Minibinder design against an NYN domain-containing protein

Target sequence: MERVCIFVDGSNLYHGAKALLPDGRIDIQKLITWLCGERQLLRAYYYNVPMPPTPDPTASKAQQRFFDALAHIDYLEVRLGRLEPRGETLVEKGVDVQIAVDMLEMAVRNVYDTAILVSSDGDFAKAIEAVKGWGKHVEVAHFERAYRVKQAADKTIELNEETLKPLLR

Starting binder sequence: DDDARELAAEAIRFIRTVYEDVHYNPPSKAKYASKRAEFRKKASKAGKSAQKVFSVLLKLIDKL

A model of the two together, with the target as the first chain:
Amino acid sequence: MERVCIFVDGSNLYHGAKALLPDGRIDIQKLITWLCGERQLLRAYYYNVPMPPTPDPTASKAQQRFFDALAHIDYLEVRLGRLEPRGETLVEKGVDVQIAVDMLEMAVRNVYDTAILVSSDGDFAKAIEAVKGWGKHVEVAHFERAYRVKQAADKTIELNEETLKPLLR
Amino acid sequence: DDDARELAAEAIRFIRTVYEDVHYNPPSKAKYASKRAEFRKKASKAGKSAQKVFSVLLKLIDKL
């Protein structure tokens, strides 16, 4: 049976869905189930960075509740980066690097047969090519204007209003 | 190819070390120059699949 790992770029998914739908709140369980289909889901990984409580503590608290709810989804692992001080500001650092390294490491260790990446970020194109070069099948679920990842992937899955509506919370 | 797999695994361990170091200490590109050159040389002697993995990992380090 084909072994599948799913890698979800949480910020990219959030912003893409929000741009398409008034309430762009995606049910991660439904998304994972839909993408995997009848294949064997080994594990899905959801990547994001916690929003700081300032300047918007209400939004930060809502996001924390969302992340806590994700912990109840079977076969889903949440991997959060962190904001780092750069002088007087906080900077998100390396979440996309974490995703790419995880995909590559698991390919090299023969964890999966198929990787499904949920992101439109063209910076993943080279990682996708390397995973394919290691003998893996790579699918990308993406929003519009994702030319580089679409060109790199073996299969593409368009995330648009029609496909997202059944996946809303 | 066991040799390519071992080189890729070594490179992955290195980038995770860099990722952790950068996470806690602001990086200097010079700090890793010798190690980057070492992997570039090893990768040039490896098969194409390992070269692709190493090339991607090296670029990921540059983003940090």
């Amino acid at each position: 049976m084909e072994r599948v790992c799913i890698f979800v770029d949480g910020s990219n998914l959030y912003h893409g869905a929000k741009a398409l739908l008034p309430d762009g709140r995606i049910d991660i369980q439904k998304l994972i189930t839909w993408l995997c289909g009848e294949r064997q889901l080994l594990r899905a990984y959801y990547y994001n960075v916690p929003m700081p409580p300032t300047p918007d503590p209400t939004a930060s608290k809502a996001q924390q509740r969302f992340f806590d709810a994700l912990a109840h989804i079977d076969y889903l692992e949440v991997r959060l980066g962190r904001l780092e001080p750069r002088g007087e500001t906080l900077v998100e650092k390396g979440v996309d690097v974490q995703i790419a390294v995880d995909m590559l490491e698991m390919a090299v260790r023969n964890v999966y047969d198929t990787a499904i990446l949920v992101s439109s970020d063209g910076d993943f194109a080279k990682a996708i090519e390397a995973v394919k070069g290691w003998g893996k099948h790579v699918e990308v679920a993406h929003f519009e204007r994702a030319y580089r990842v679409k060109q790199a992937a073996d299969k593409t899955i368009e995330l648009n209003e029609e496909t997202l509506k059944p996946l809303l919370r | 190819d066991d040799d390519a797999r071992e080189l890729a695994a070594e490179a992955i361990r290195f980038i995770r070390t860099v990722y952790e170091d950068v996470h806690y200490n602001p990086p200097s590109k010079a700090k890793y120059a010798s190690k980057r050159a070492e992997f570039r040389k090893k990768a040039s002697k490896a098969g194409k699949s390992a070269q692709k993995v190493f090339s991607v990992l090296l670029k990921l380090i540059d983003k940090l």

The site is a mostly helical face of the target. A nonpolar strip runs from Val97 through Ala100, Val101 and Leu104 to Val108 and Trp134, bordered by charged residues including Asp96, Asp102, Glu105, Asp123 and Lys126. The 64-residue binder lays its first and third helices along it. Residues numbered up to 64 are the binder's, and all higher numbers are the target's.

All structures and binding effects here are computed from modelled interfaces, not measured. Each step makes swaps in the parent, the best design so far, and is compared with it.

Step 1. Lys63His with Leu64Gln gives a much poorer predicted binder. In the parent, Lys63 forms salt bridges with the target's Asp96 and Asp123, while Leu64 rests against Val97 and hydrogen bonds to Lys93 through its backbone. The variant cannot be placed reliably. Losing both a positive charge and a nonpolar contact plausibly loosens this end, and neither swap is kept.

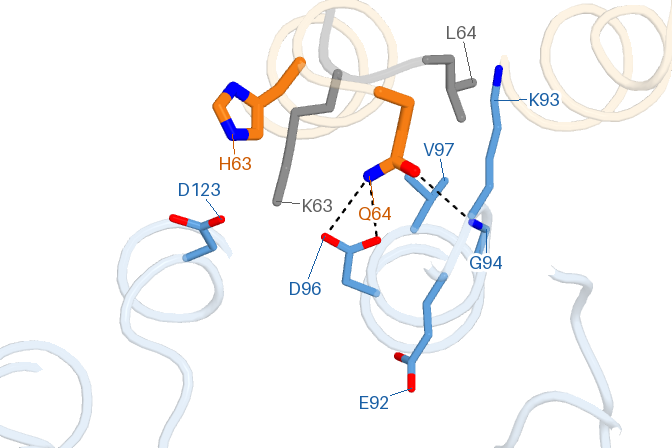
Lys63His and Leu64Gln near target Asp96, Val97 and Asp123, with old side chains in gray, new ones in orange and target residues in blue. These views use one predicted model apiece and draw its polar contacts as dashes; the discussion ignores those that don't recur across predictions.

Step 2. Ala4Phe and Leu64Arg are predicted to diminish binding sharply. Ala4, in helix 1, only grazes the target's Trp134, and Leu64 covers Val97. Again the model finds no dependable arrangement. Arginine may suit Val97 poorly, or the new ring may crowd Trp134. The parent stays.

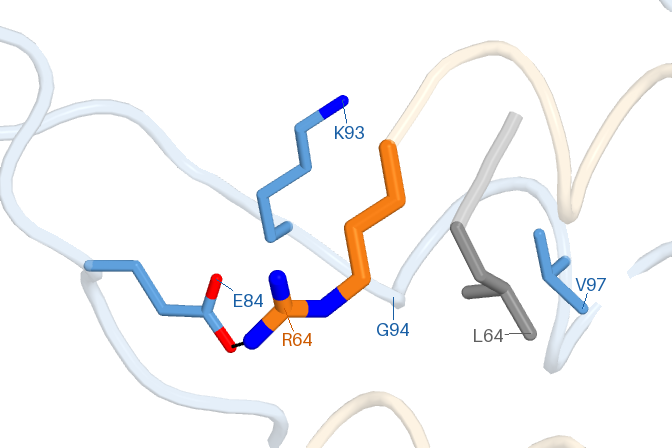
Leu64Arg beside target Lys93, Gly94 and Val97.

Step 3. With Ser49Pro and Lys52Met, both in helix 3, predicted affinity is higher. Pro49 keeps serine's contact with the target's Trp134 and trades a hydrogen bond to the Gly133 backbone for a backbone hydrogen bond with Trp134. Met52 lies against Glu129 as well as Ala130, which lysine already touched. More nonpolar surface here may outweigh the loss of Val22's contact with Lys93. Both swaps enter the parent.

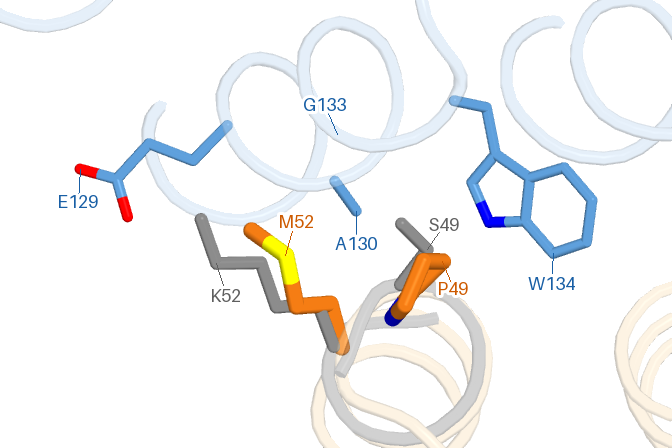
Ser49Pro and Lys52Met with target Glu129, Ala130, Gly133 and Trp134.

Step 4. The combination of Ala8Leu, Pro27Lys and Val56Ile underperforms badly in silico. Leu8 still meets the target's Val108 and Trp134, Ile56 keeps Leu104, Lys126 and Ala127, and loop position 27 has no lasting contact either way. However, Trp134 loses its contact with Arg5 and its hydrogen bond with Pro49, which suggests that extra bulk disturbs a close fit. All three swaps are dropped.

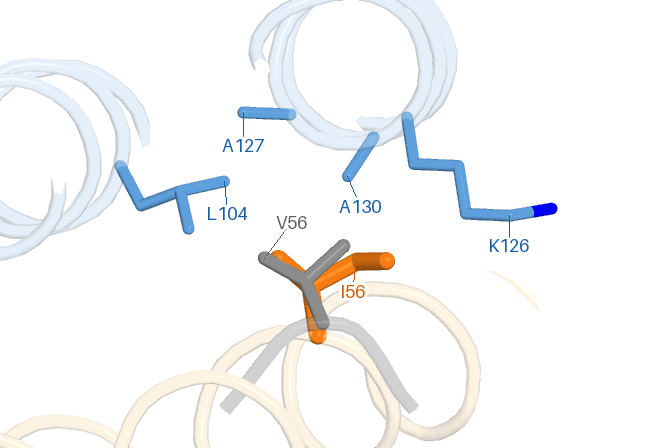
Val56Ile among target Leu104, Lys126, Ala127 and Ala130.

Step 5. Tyr19Met is predicted to boost binding. In helix 1, the tyrosine lies against the target's Gly94 and Gln98 and hydrogen bonds to the latter. Methionine gives up that bond and Gly94, but stays against Gln98 and reaches Val97. A flexible nonpolar chain seems to suit this end of the strip better than the ring does. Met19 is carried forward.

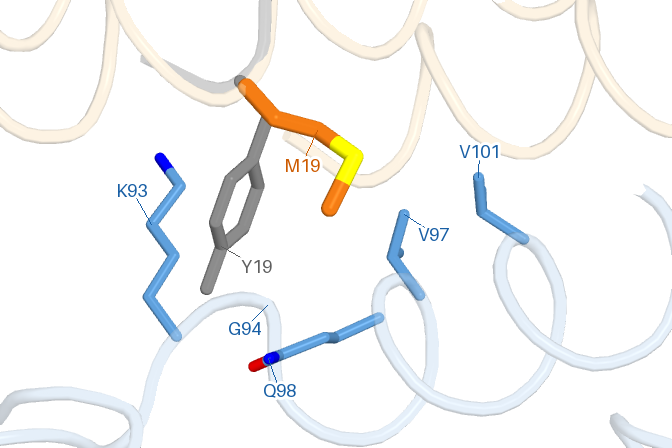
Tyr19Met next to target Gly94, Val97 and Gln98.

Step 6. Met52Asp plus Val53Phe is predicted to bind worse. Asp52 loses methionine's contacts with the target's Glu129 and Ala130, perhaps because it is short and shares the glutamate's charge. Phe53 adds Leu104 and Val108 to valine's contact with Trp134, but Ile12 leaves Val108, Met19 leaves Val97 and Pro49 stops nestling against Trp134. The ring may be displacing its neighbors. The parent is unchanged.

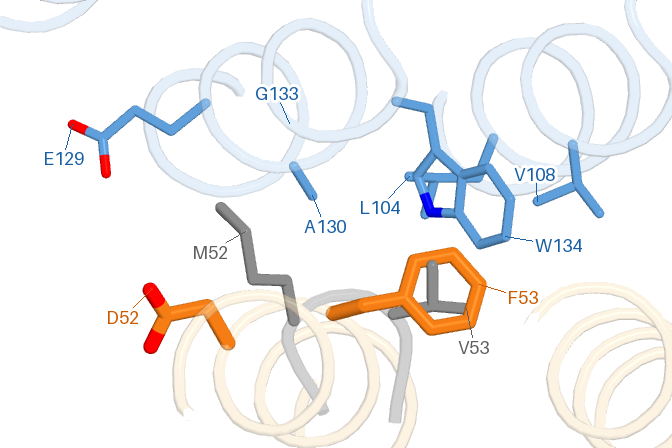
Met52Asp and Val53Phe with target Leu104, Val108, Glu129, Ala130 and Trp134.

Step 7. For Val53Phe, Val56Ile and Leu64Tyr together, predicted affinity is far lower. Phe53 again spreads onto the target's Leu104 and Val108, and again Ile12 and Pro49 lose packing. Ile56 retains Lys126 but loses Leu104 and Ala127, while Tyr64 adds Gly94 to Val97. Three larger side chains may prevent helix 3 from seating properly, and none is retained.

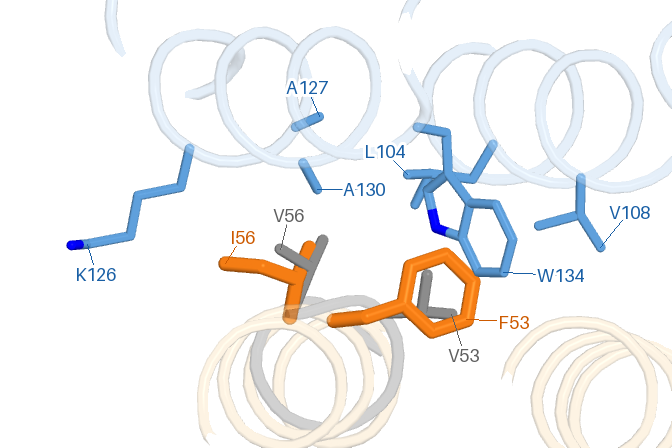
Val53Phe and Val56Ile facing target Leu104, Val108, Lys126, Ala127 and Trp134.

Step 8. Ala8Asp alone makes a much poorer predicted binder. Aspartate keeps alanine's contacts with the target's Val108 and Trp134 and even adds a hydrogen bond to Trp134. The likely cost is stripping water from a charged group between nonpolar side chains, which that bond would not repay. Alanine stays in the parent.

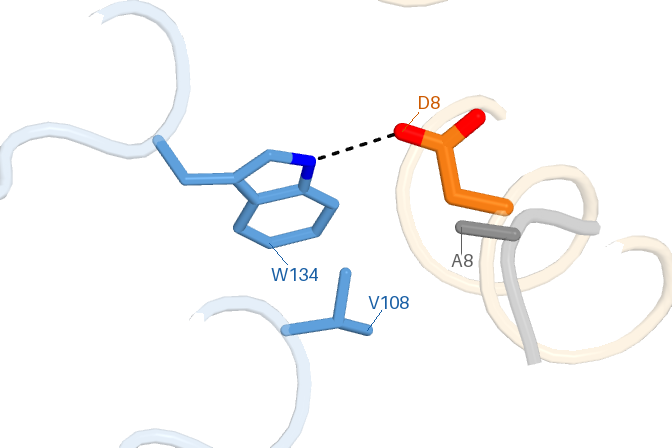
Ala8Asp against target Val108 and Trp134.

Step 9. Arg16Pro and Lys63Pro are predicted to diminish binding greatly. In the parent, Arg16 lies across the target's Val101 and pairs with Asp102 and Glu105, while Lys63 pairs with Asp96 and Asp123. No trustworthy complex emerges for the variant. Proline cannot form these salt bridges and may also distort both helices. The swaps are discarded.

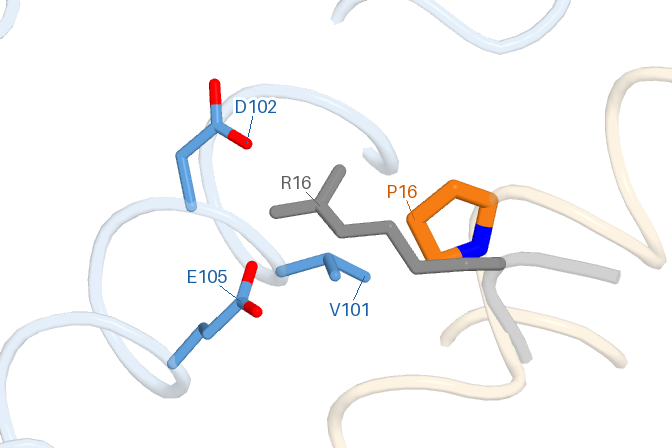
Arg16Pro near target Val101, Asp102 and Glu105, with the variant overlaid on the earlier design's pose.

Step 10. Ala9Leu outperforms the parent in silico. From helix 1, alanine hardly reaches the target's Val108, whereas leucine settles against both Val108 and Arg109. Covering this edge of the strip probably explains the gain, even though the binder's Arg13 now sits near the like-charged Arg109. Leu9 joins the parent.

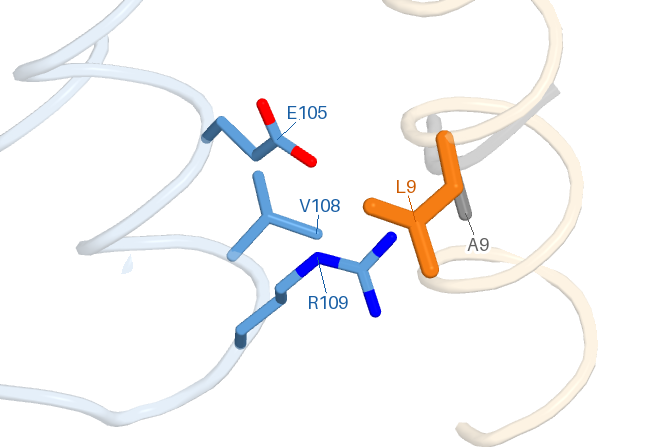
Ala9Leu beside target Glu105, Val108 and Arg109.

Step 11. Arg16Val is predicted to bind worse. Valine loses the salt bridges to the target's Asp102 and Glu105 and only brushes Val101. Further along helix 1, Arg5 also loses its contacts with Val108 and Trp134. Arginine's reach and charge both appear useful, and it is retained.

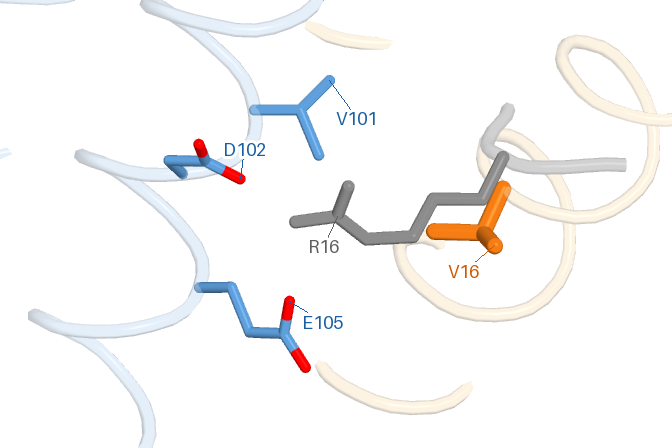
Arg16Val opposite target Val101, Asp102 and Glu105.

Step 12. With Arg16Lys and Val53Asn, predicted affinity is much lower. Lysine keeps the target's Val101 and Glu105 but misses Asp102, which arginine's broader charged tip reaches. Asn53 only skims the nonpolar surface around Trp134, where valine sat firmly, and Pro49 loses its hydrogen bond. Either swap could be responsible, and neither is kept.

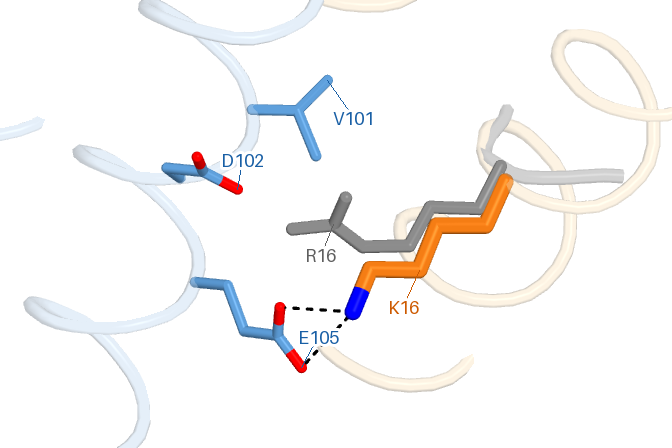
Arg16Lys with target Val101, Asp102 and Glu105.

Step 13. Arg5Ile leaves predicted affinity about the same. Arginine lies against the target's Val108 and Trp134 and hydrogen bonds to the Val108 backbone. Isoleucine makes only glancing contact with them, and Pro49's hydrogen bond also disappears. These losses do not explain the neutral result, though position 5 may simply contribute little. Arg5 stays.

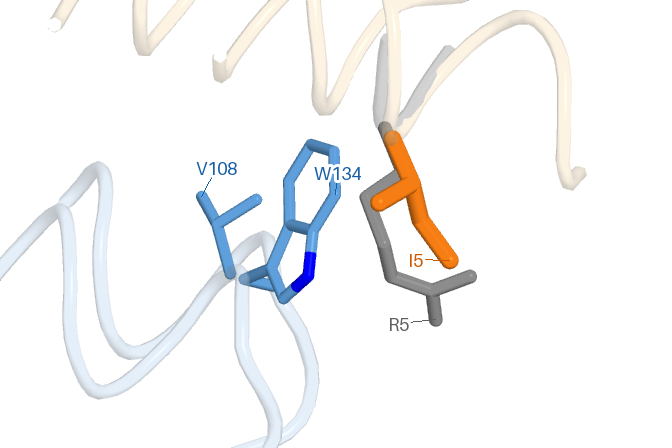
Arg5Ile near target Val108 and Trp134.

Step 14. Ala8Ser, Val18Ala and Lys59Asp yield a better predicted binder. In helix 3, Lys59 scarcely meets the target's Lys126, whereas Asp59 forms a salt bridge with it, and Ser55 gains a hydrogen bond to it too. Ser8 keeps Val108 but leaves Trp134, which Ala4 now contacts. Position 18 has no persistent contact before or after. Elsewhere, His23 gains a hydrogen bond to Glu84 and Arg13 moves away from Arg109, while Ile15 and Leu64 lose packing. The charge reversal is an appealing explanation, but no variant isolates it. All three swaps are carried forward.

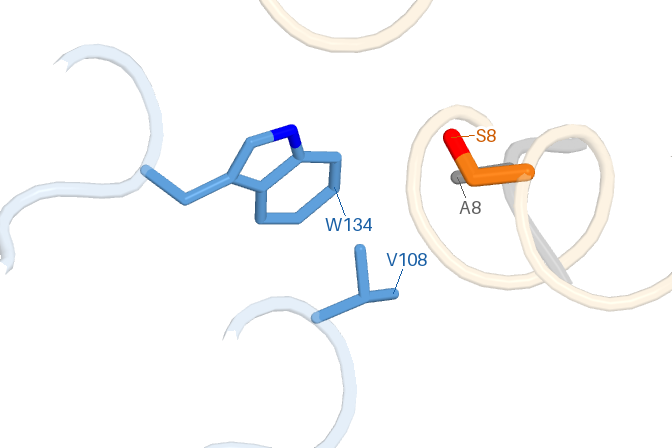
Ala8Ser beside target Val108 and Trp134.

Step 15. The set Leu9Phe, Arg16Tyr and Val56Thr underperforms by a wide margin in silico. Phe9 meets the target's Val108 and Arg109, as leucine does. Tyr16 touches Val101 and Glu105 and hydrogen bonds to Asp102, but the salt bridges are gone. Thr56 hydrogen bonds to the Lys126 backbone while bringing a polar group against Leu104 and Ala127. Lost charge pairing and buried polarity are both plausible costs. The parent stands.

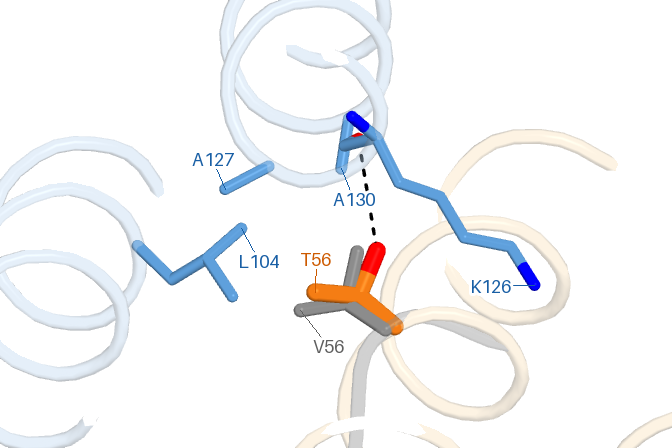
Val56Thr among target Leu104, Lys126, Ala127 and Ala130.

Step 16. Asp1Asn makes little difference to predicted binding. Neither residue at the binder's tip holds a contact with the target, which fits the result. Elsewhere, Arg13 returns toward the target's Arg109 and Leu64 loses its backbone hydrogen bond to Lys93. The swap is not kept.

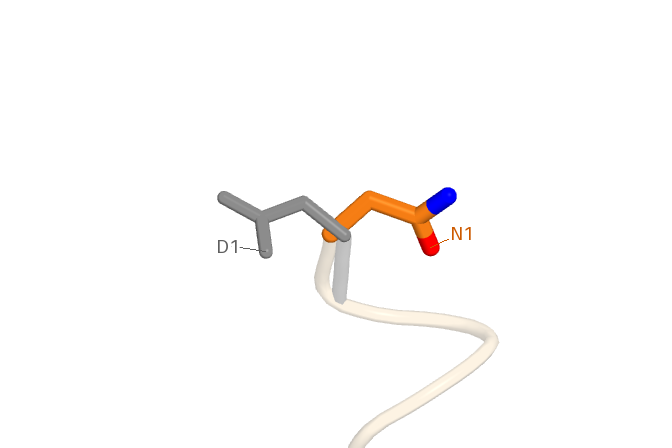
Asp1Asn, with no target residue close enough to be drawn.

The best design comes from step 14 and carries Ala8Ser, Ala9Leu, Val18Ala, Tyr19Met, Ser49Pro, Lys52Met and Lys59Asp. It is predicted to bind far better than the starting binder, and its interface is modelled with confidence.

Final binder sequence: DDDARELSLEAIRFIRTAMEDVHYNPPSKAKYASKRAEFRKKASKAGKPAQMVFSVLLDLIDKL

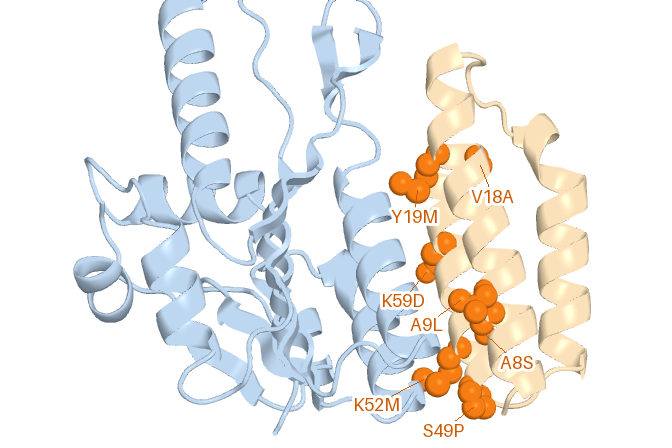
The final complex, with the target in pale blue, the binder in pale orange and side chains that differ from the start as orange spheres.

The predictions favor moderately sized nonpolar side chains along the target's strip. Single swaps support leucine at binder position 9, against Val108 and Arg109, and methionine at 19, against Val97 and Gln98. Pro49 on Trp134 and Met52 on Ala130 are supported as a pair. Val53 and Val56 fill the center near Leu104, alongside the unvaried Ile12 and Leu60.

Around the strip, the predictions favor complementary charges: Arg16 for the target's Asp102 and Glu105, Lys63 for Asp96 and Asp123, and Asp59 for Lys126. The evidence is most direct for Arg16, since positions 59 and 63 change only alongside others.

Position 8 appears to need a small, uncharged residue, and aspartate there is strongly disfavored. Also to be avoided, on the evidence of combined swaps, are larger or polar residues at 53 and 56, replacements for Leu64, and proline in place of Arg16 or Lys63. An added hydrogen bond does not by itself raise predicted affinity when it comes with a buried charge or a lost salt bridge.